The starting design is a 77-residue helical minibinder modelled against a bacterial ribonuclease H.

Target sequence: MAKKKYYVVWNGRKPGIYTTWAECEKQTKGYQGASFKSFPTLPEAEQAYGQGKNTTNSTRTASAGNKKTSSSPAPAIEENSVSVDAACSGNPGMMEYRGVHTKTGETIFHYGPVLGTNNIGEFLGIVHALAHLQKEGKNTTIYTDSMTALAWVRNKKANTTLVRDDRTEALWQKVEGAEKWLKENSYSNKVIKWDTKRYGEIKADFGRK

Starting binder sequence: QLLTAEEFLRLFQKYQGDYEFVQNLLFDYAYERLGTDDFEAVDNMFETMIGEDNPEERRRMFNYHAEEFERRRRARQ

A model of the two together, with the target as the first chain:
């Protein structure tokens, strides 16, 4: 059976909450300025509809966190930068992440192993780097090889499927702490997709991803 | 390797039981092939498509978003 979804249309022909894609598409296709978002549960959809678009994770208050992360021609590598990466021995599995100086490979921070997922590690690596650099007053560029983690950072929300139970509660608290940090802090750091196809493995790579 | 839309949809269908894999597959596809930097829209595309068992409905969802990304690109010219 298909997973039940709820589509909140804030701007469209007829705003509301819809339970099928066909209904949502009818309200949004071809409508200038259409805005909608799908949700896995009715309570989430009702909350989002009642609060309006500007209070969902599609609404951002930090200008630096809203910047596009990769919209120009592929520039030369910024060697004075931090590279982050994660490794995980399964999904879920034993996850760890680290940040290194891009030029030298010198480790700046490392976390894990703990039970988690690769995407969580990639996300936490970026936020850890942002918080670390903020304490030093630096706007140093951060490289990641994960588009998913870039999206989670931009949205200030980890869209993870990790089951939340006694084994994962500590990591979930760390994830929620990182989300809170992103919501409460602004930053000017560029967070850029590392082009593995062009430049080889990111310097933070654990060699076992 | 640049996936075609058909290859992407086939892989998404085949591996959607691995939520993390298909999530990464879509974000990489959107960056590489759809040329979009609207990560919020891509995340919404993923949430729309994931868990849809009907391939034709998933294709309609995919087409909606791909067409919107193209329309937005042309509007910026």
């Amino acid at each position: 059976m298909a997973k039940k979804k709820y589509y909140v249309v804030w701007n469209g022909r007829k705003p509301g909450i819809y339970t099928t894609w066909a209904e949502c598409e009818k309200q949004t296709k071809g409508y200038q300025g259409a805005s909608f978002k799908s949700f896995p549960t009715l309570p989430e959809a009702e909350q989002a509809y009642g609060q309006g678009k500007n209070t969902t994770n599609s609404t951002r208050t930090a200008s630096a966190g809203n910047k596009k992360t990769s919209s120009s021609p592929a520039p030369a590598i910024e060697e004075n930068s931090v590279s982050v990466d994660a490794a995980c021995s399964g999904n879920p599995g034993m996850m760890e992440y680290r940040g290194v100086h891009t030029k030298t490979g010198e480790t700046i921070f490392h976390y894990g192993p703990v039970l988690g997922t690769n995407n969580i590690g990639e996300f936490l690596g970026i936020v850890h780097a942002l918080a670390h650099l903020q304490k030093e007053g630096k706007n140093t560029t951060i490289y990641t090889d994960s588009m998913t983690a870039l999206a989670w950072v931009r949205n200030k929300k980890a869209n993870t499927t990790l089951v939340r139970d006694d084994r994962t509660e500590a990591l979930w608290q760390k994830v929620e702490g990182a989300e809170k940090w992103l919501k409460e802090n602004s930053y000017s750091n560029k967070v850029i997709k590392w082009d593995t196809k062009r430049y080889g493995e990111i310097k933070a790579d654990f060699g076992r991803k | 390797q640049l996936l075609t839309a058909e290859e992407f949809l086939r892989l998404f269908q085949k591996y959607q039981g691995d939520y993390e894999f298909v999530q990464n597959l879509l974000f990489d596809y959107a960056y590489e092939r759809l040329g979009t930097d609207d990560f919020e829209a891509v995340d919404n595309m993923f949430e729309t498509m994931i868990g849809e068992d009907n391939p034709e409905e998933r294709r309609r969802m995919f087409n909606y978003h791909a067409e919107e990304f193209e329309r937005r690109r042309r509007a910026r010219q």

The binder's helix 2 lies along target M147, T148, A151 and W152 and forms hydrogen bonds with N119. Helix 3 runs from target L150 and R154 to the strand carrying F36 and S38, while helix 4 covers target W21. All structures and binding outcomes here are predictions, with no experimental measurement behind them. Each trial makes replacements in the binder and is compared with the baseline, the best design up to that point.

Trial 1 makes the replacements Q23S and Y64I, and the predicted hold on the target is much looser. Binder Q23 rests against target T148 and W152, while Y64 lies among W21, E25, K29 and F36 and hydrogen-bonds to T28. Serine has less reach, and isoleucine lacks both ring and hydroxyl. The variant has no reliable placement, and either replacement could be responsible.

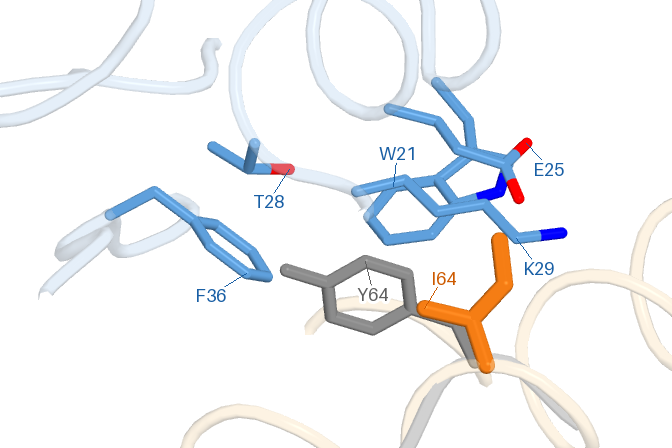
Y64I overlaid on the baseline pose near target W21, T28 and F36, with the old side chain gray, the new one orange and target residues blue. In every panel, a dashed line is a polar contact in that particular model; a bond that most other predictions lack is treated as absent in the text.

The thing to know about trial 2, E20T with D43Q, is that it greatly weakens the predicted interaction. Binder E20 hydrogen-bonds to the side chain and backbone of target N119, whereas D43 only grazes N155 and N159. Threonine is shorter and uncharged, but without a dependable pose its effect cannot be separated from that of D43Q.

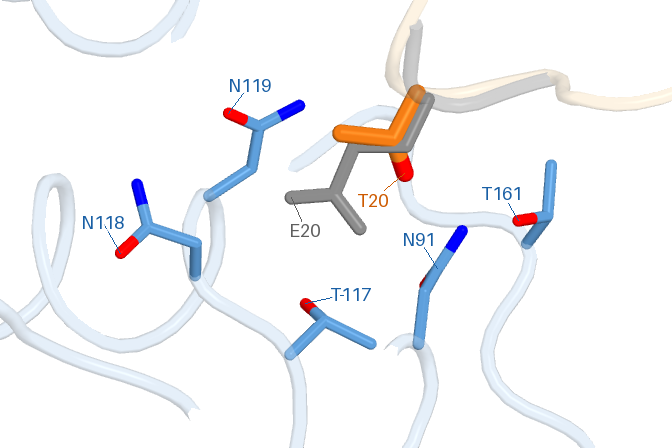
E20T overlaid on the baseline pose near target N91, N119 and T161.

Following T36S in trial 3, the complex is predicted to be less stable. This binder loop residue has no lasting contact with the target, yet removing its methyl group leaves the docking uncertain. The contacts offer no explanation.

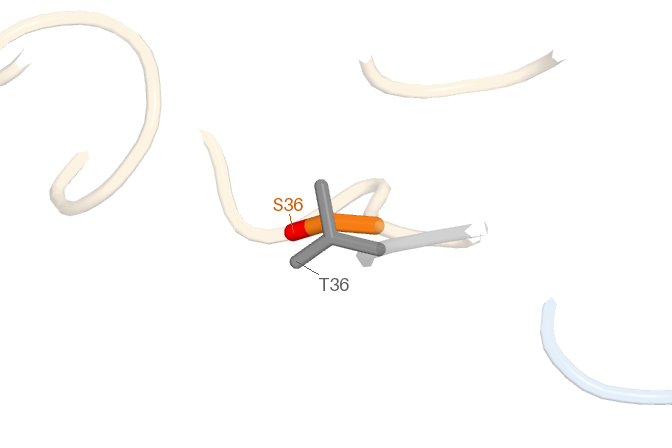
T36S overlaid on the baseline pose, with no target residue near enough to draw.

Trial 4 pairs F39L with H65F, and the modelled hold becomes much tighter. In helix 3, leucine keeps the phenylalanine's contacts with target L150, A151 and R154 but gives up M147. In helix 4, where histidine only brushes target W21 and F36, phenylalanine settles against F36, plausibly a better nonpolar match. Binder Q23 also reaches target N159. Neither replacement can take sole credit, and both enter the baseline.

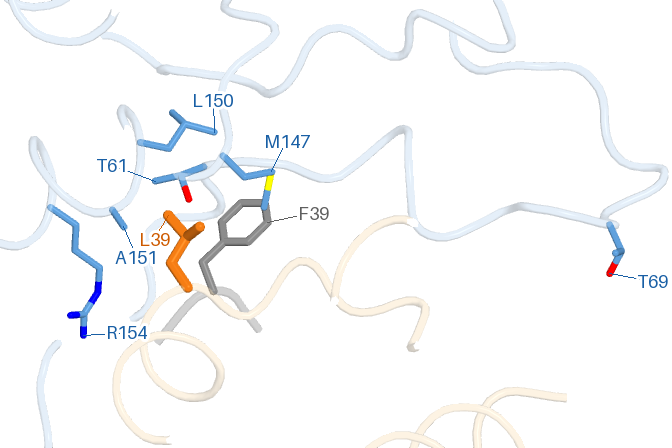
F39L beside target M147, L150, A151 and R154.

Trial 5, E20V, sharply weakens the computed interaction. In the current baseline, binder E20 hydrogen-bonds to target T117, N119, T160 and T161. Valine touches N159, T160 and T161, but its side chain cannot form such bonds. The binder shifts, and although its N24 and D28 find new hydrogen bonds, Q23 loses target W152 and N159. This site appears to need a polar partner.

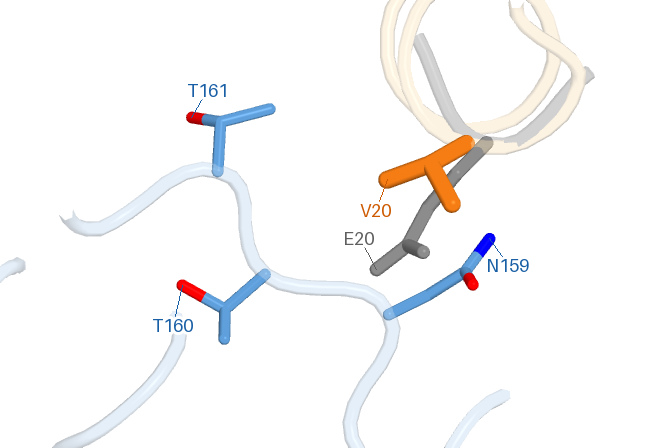
E20V near target N159, T160 and T161, with the old binder overlaid on the new pose.

After D37N in trial 6, the predicted complex is far less stable. Removing this loop residue's charge turns a glancing contact with target M147 into a fuller one, and binder L39 also reaches M147. However, binder Q23 loses its packing with target W152 and its bond to the N159 backbone. Those losses may outweigh the gains, though their link to the replacement is unclear.

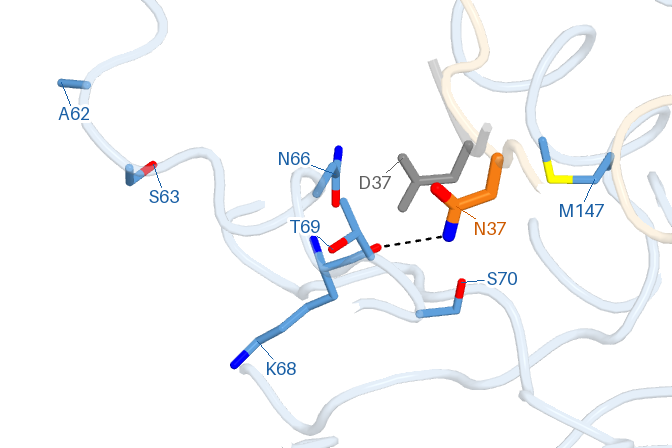
D37N near target K68, T69 and M147.

Trial 7 introduces Q23V, and the predicted grip is much looser. The binder's glutamine both leans on and hydrogen-bonds to target W152 and N159. Valine is shorter and has no amide, and the variant finds no trustworthy pose. Tested alone, this replacement suggests that the glutamine's reach, polarity or both matter.

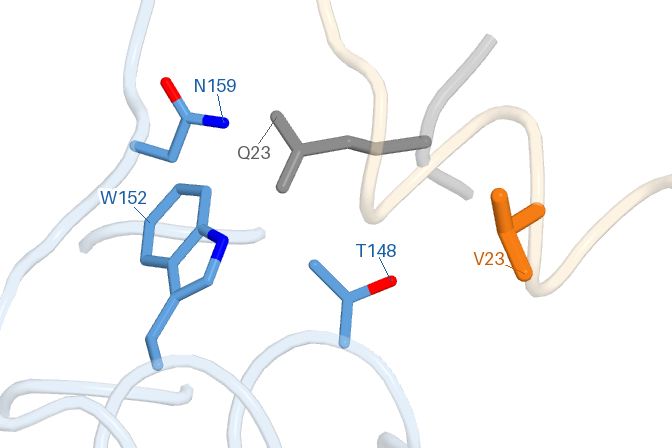
Q23V overlaid on the baseline pose near target T148, W152 and N159.

E40W, in trial 8, leaves the predicted interaction about where it was. Binder E40 forms a salt bridge with target R154, while tryptophan lies against W10 and K37 instead. The new packing may offset the lost charge pair, or the pair may contribute little. The baseline keeps E40.

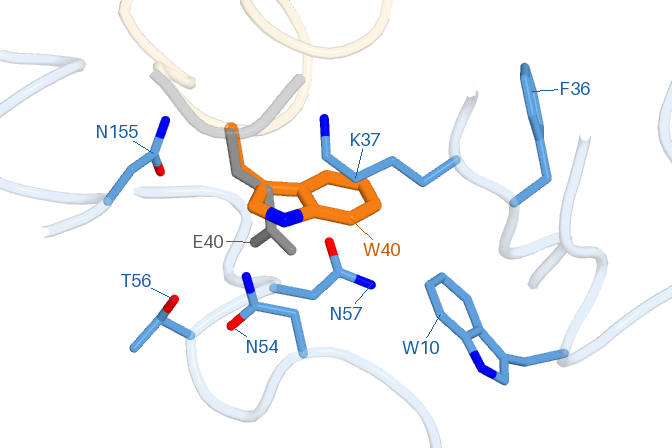
E40W near target W10, F36 and K37.

With F27L and L39I in trial 9, the modelled complex is less stable. Binder L27 still meets target M147, T148 and A151, and I39 adds M147 to the leucine's partners. Elsewhere, binder D18 gains a bond to target T161, but E20 loses packing with T117, and Q23 loses packing with W152 and its N159 backbone bond. A smaller side chain at 27 or different branching at 39 may fit less well despite similar neighbours.

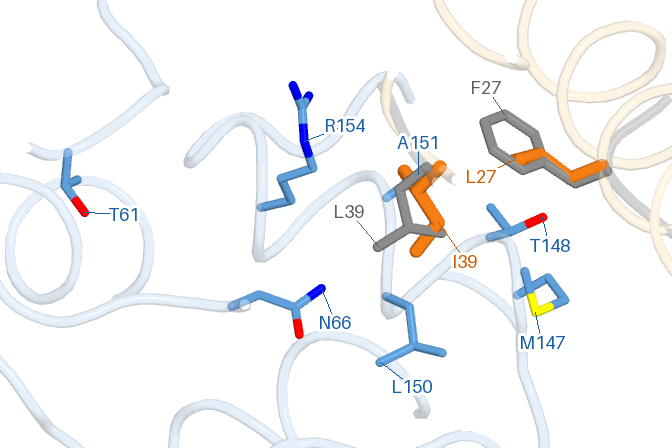
L39I and F27L beside target M147, T148, L150, A151 and R154.

Trial 10 combines L39F and E40D, and the computed hold loosens greatly. The restored phenylalanine touches the same target residues as leucine, and the shorter aspartate keeps the R154 salt bridge but not the packing. Binder E20 loses target T117, and Q23 no longer rests on W152. The result is consistent with a preference for leucine at 39, though E40D could also be the cause.

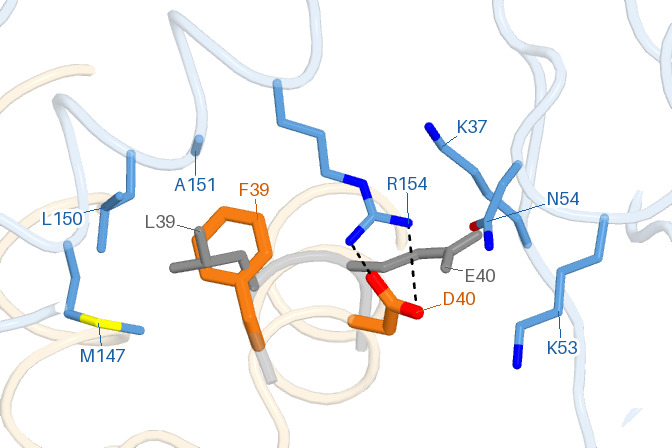
L39F and E40D near target L150, A151 and R154.

Trial 11, E40Y, is expected to weaken the interaction severely. Tyrosine cannot reproduce the glutamate's salt bridge with target R154, and no convincing pose emerges. Yet tryptophan is tolerated here, so neither lost charge nor bulk alone explains the result.

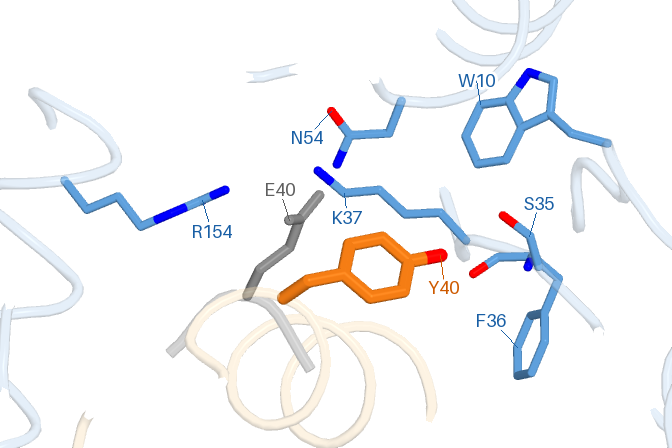
E40Y overlaid on the baseline pose near target W10, K37 and R154.

Following N24L and R33W in trial 12, the complex is predicted to be much less stable. Binder N24 hydrogen-bonds to target N119 and T148, which leucine's side chain cannot do, while R33 has no persistent target contact. Losing those bonds is a plausible cause, but the variant's placement is uncertain and the tryptophan may contribute.

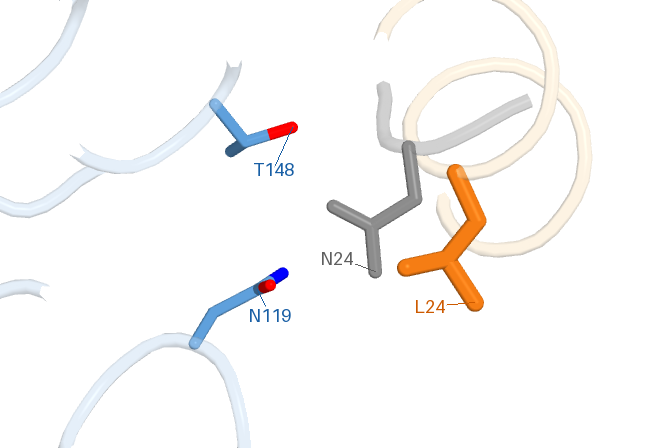
N24L overlaid on the baseline pose near target N119 and T148.

Trial 13 makes E20D, and the predicted hold is tighter. Aspartate keeps the charge on a shorter side chain, trading the glutamate's bonds with target T117, N119, T160 and T161 for one with N91. Binder D43 gains a bond to target N159 and the D37 backbone one to R154, while E40 loses R154 and Q23 loses its packing with N159. The shorter acid may let the whole interface sit more comfortably. D20 joins the baseline.

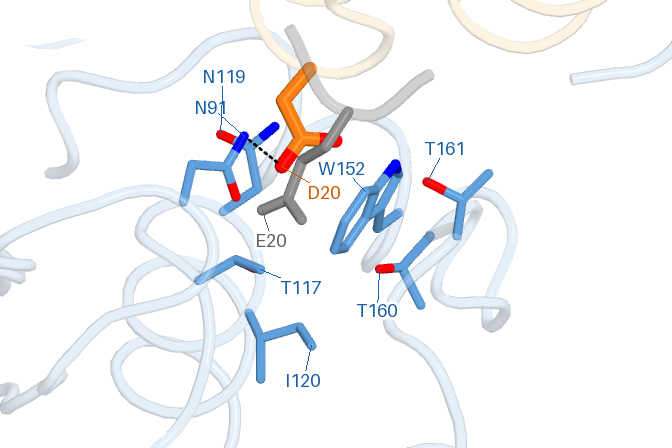
E20D near target N91, T117, N119 and T161.

Trial 14, D28Y with L39V, substantially weakens the modelled interaction. Binder D28 skims target M147, and tyrosine finds no steady partner. Valine at 39 touches target M147 and L150 but loses A151 and R154, perhaps because it is too short. The binder's D20 and Q23 also lose their bonds to target N91 and N159, and Y31 leaves K193. Either replacement may be at fault.

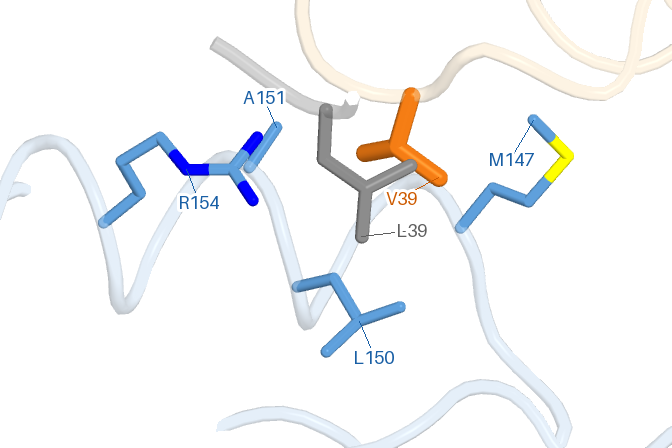
L39V beside target M147, L150, A151 and R154.

After E40M and D43N in trial 15, the predicted complex is about equally stable. Binder position 40 now lies at the margin, grazing target N155 with either side chain, and N43 keeps the aspartate's hydrogen bond to target N159, suggesting that this bond needs no charge. Gains at binder Y19 and E47 accompany losses at D37 and N44. Neither replacement is carried forward.

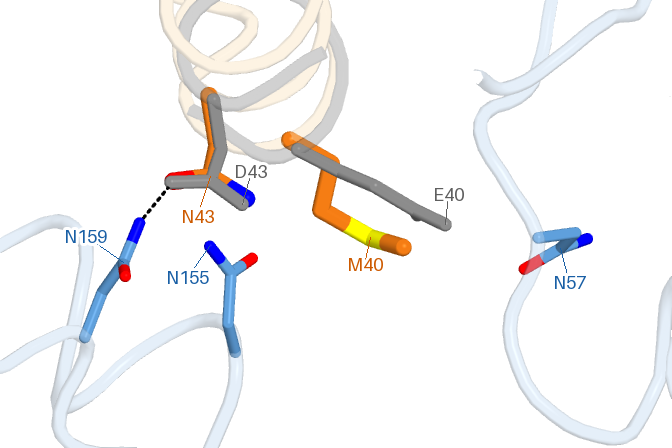
E40M and D43N near target N57, N155 and N159.

Trial 16 brings together Q23F and F27L, and the computed hold is far looser. Binder F23 keeps none of the glutamine's contacts with target T148, W152 and N159, and L27 retains M147 but loses T148 and A151. The binder moves, pulling Y19 from target N159 and T161 and D20 from N91. Together, the replacements appear to unseat helix 2.

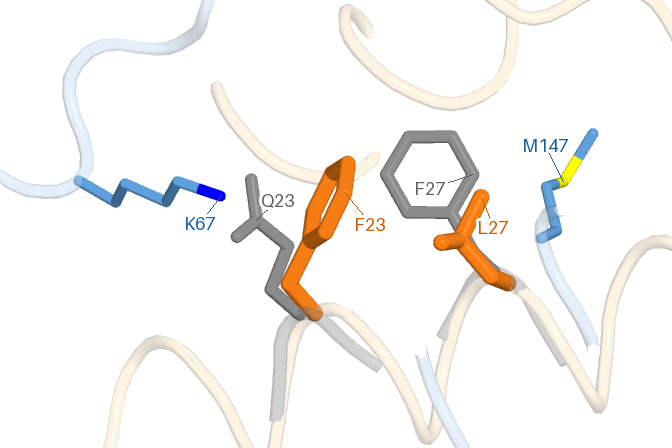
F27L and Q23F near target K67 and M147, with the old binder overlaid on the new pose.

The best design overall comes from trial 13 and carries E20D, F39L and H65F. It has a confidently modelled interface and is predicted to bind much more strongly than the starting design.

Final binder sequence: QLLTAEEFLRLFQKYQGDYDFVQNLLFDYAYERLGTDDLEAVDNMFETMIGEDNPEERRRMFNYFAEEFERRRRARQ

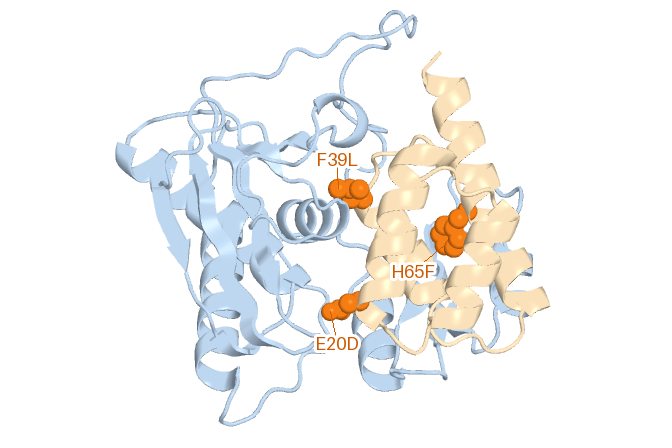
The final complex, with the target pale blue, the binder pale orange and the side chains of E20D, F39L and H65F as orange spheres.

Against this target, the predictions favor a binder with precisely placed polar groups on helix 2: a short acid at 20 for target N91, glutamine at 23 for T148, W152 and N159, and probably asparagine at 24 for N119 and T148. Beside them they favor nonpolar packing, with binder F27 on target M147, T148 and A151, and L39 on L150, A151 and R154. On helix 4, the aromatic Y64 and F65 cover the patch around target W21 and F36. The preferences at binder positions 24, 27, 39, 64 and 65 are less certain because they come from paired replacements.

The predictions argue against valine at binder position 20 or 23, and against changes that pull Q23 away from target W152. Binder position 43 appears to accept an acid or an amide, and position 40 needs no salt bridge, although tyrosine fares badly there. Binder loop residues T36 and D37 are best kept, since even conservative replacements at these barely engaged positions lower predicted binding.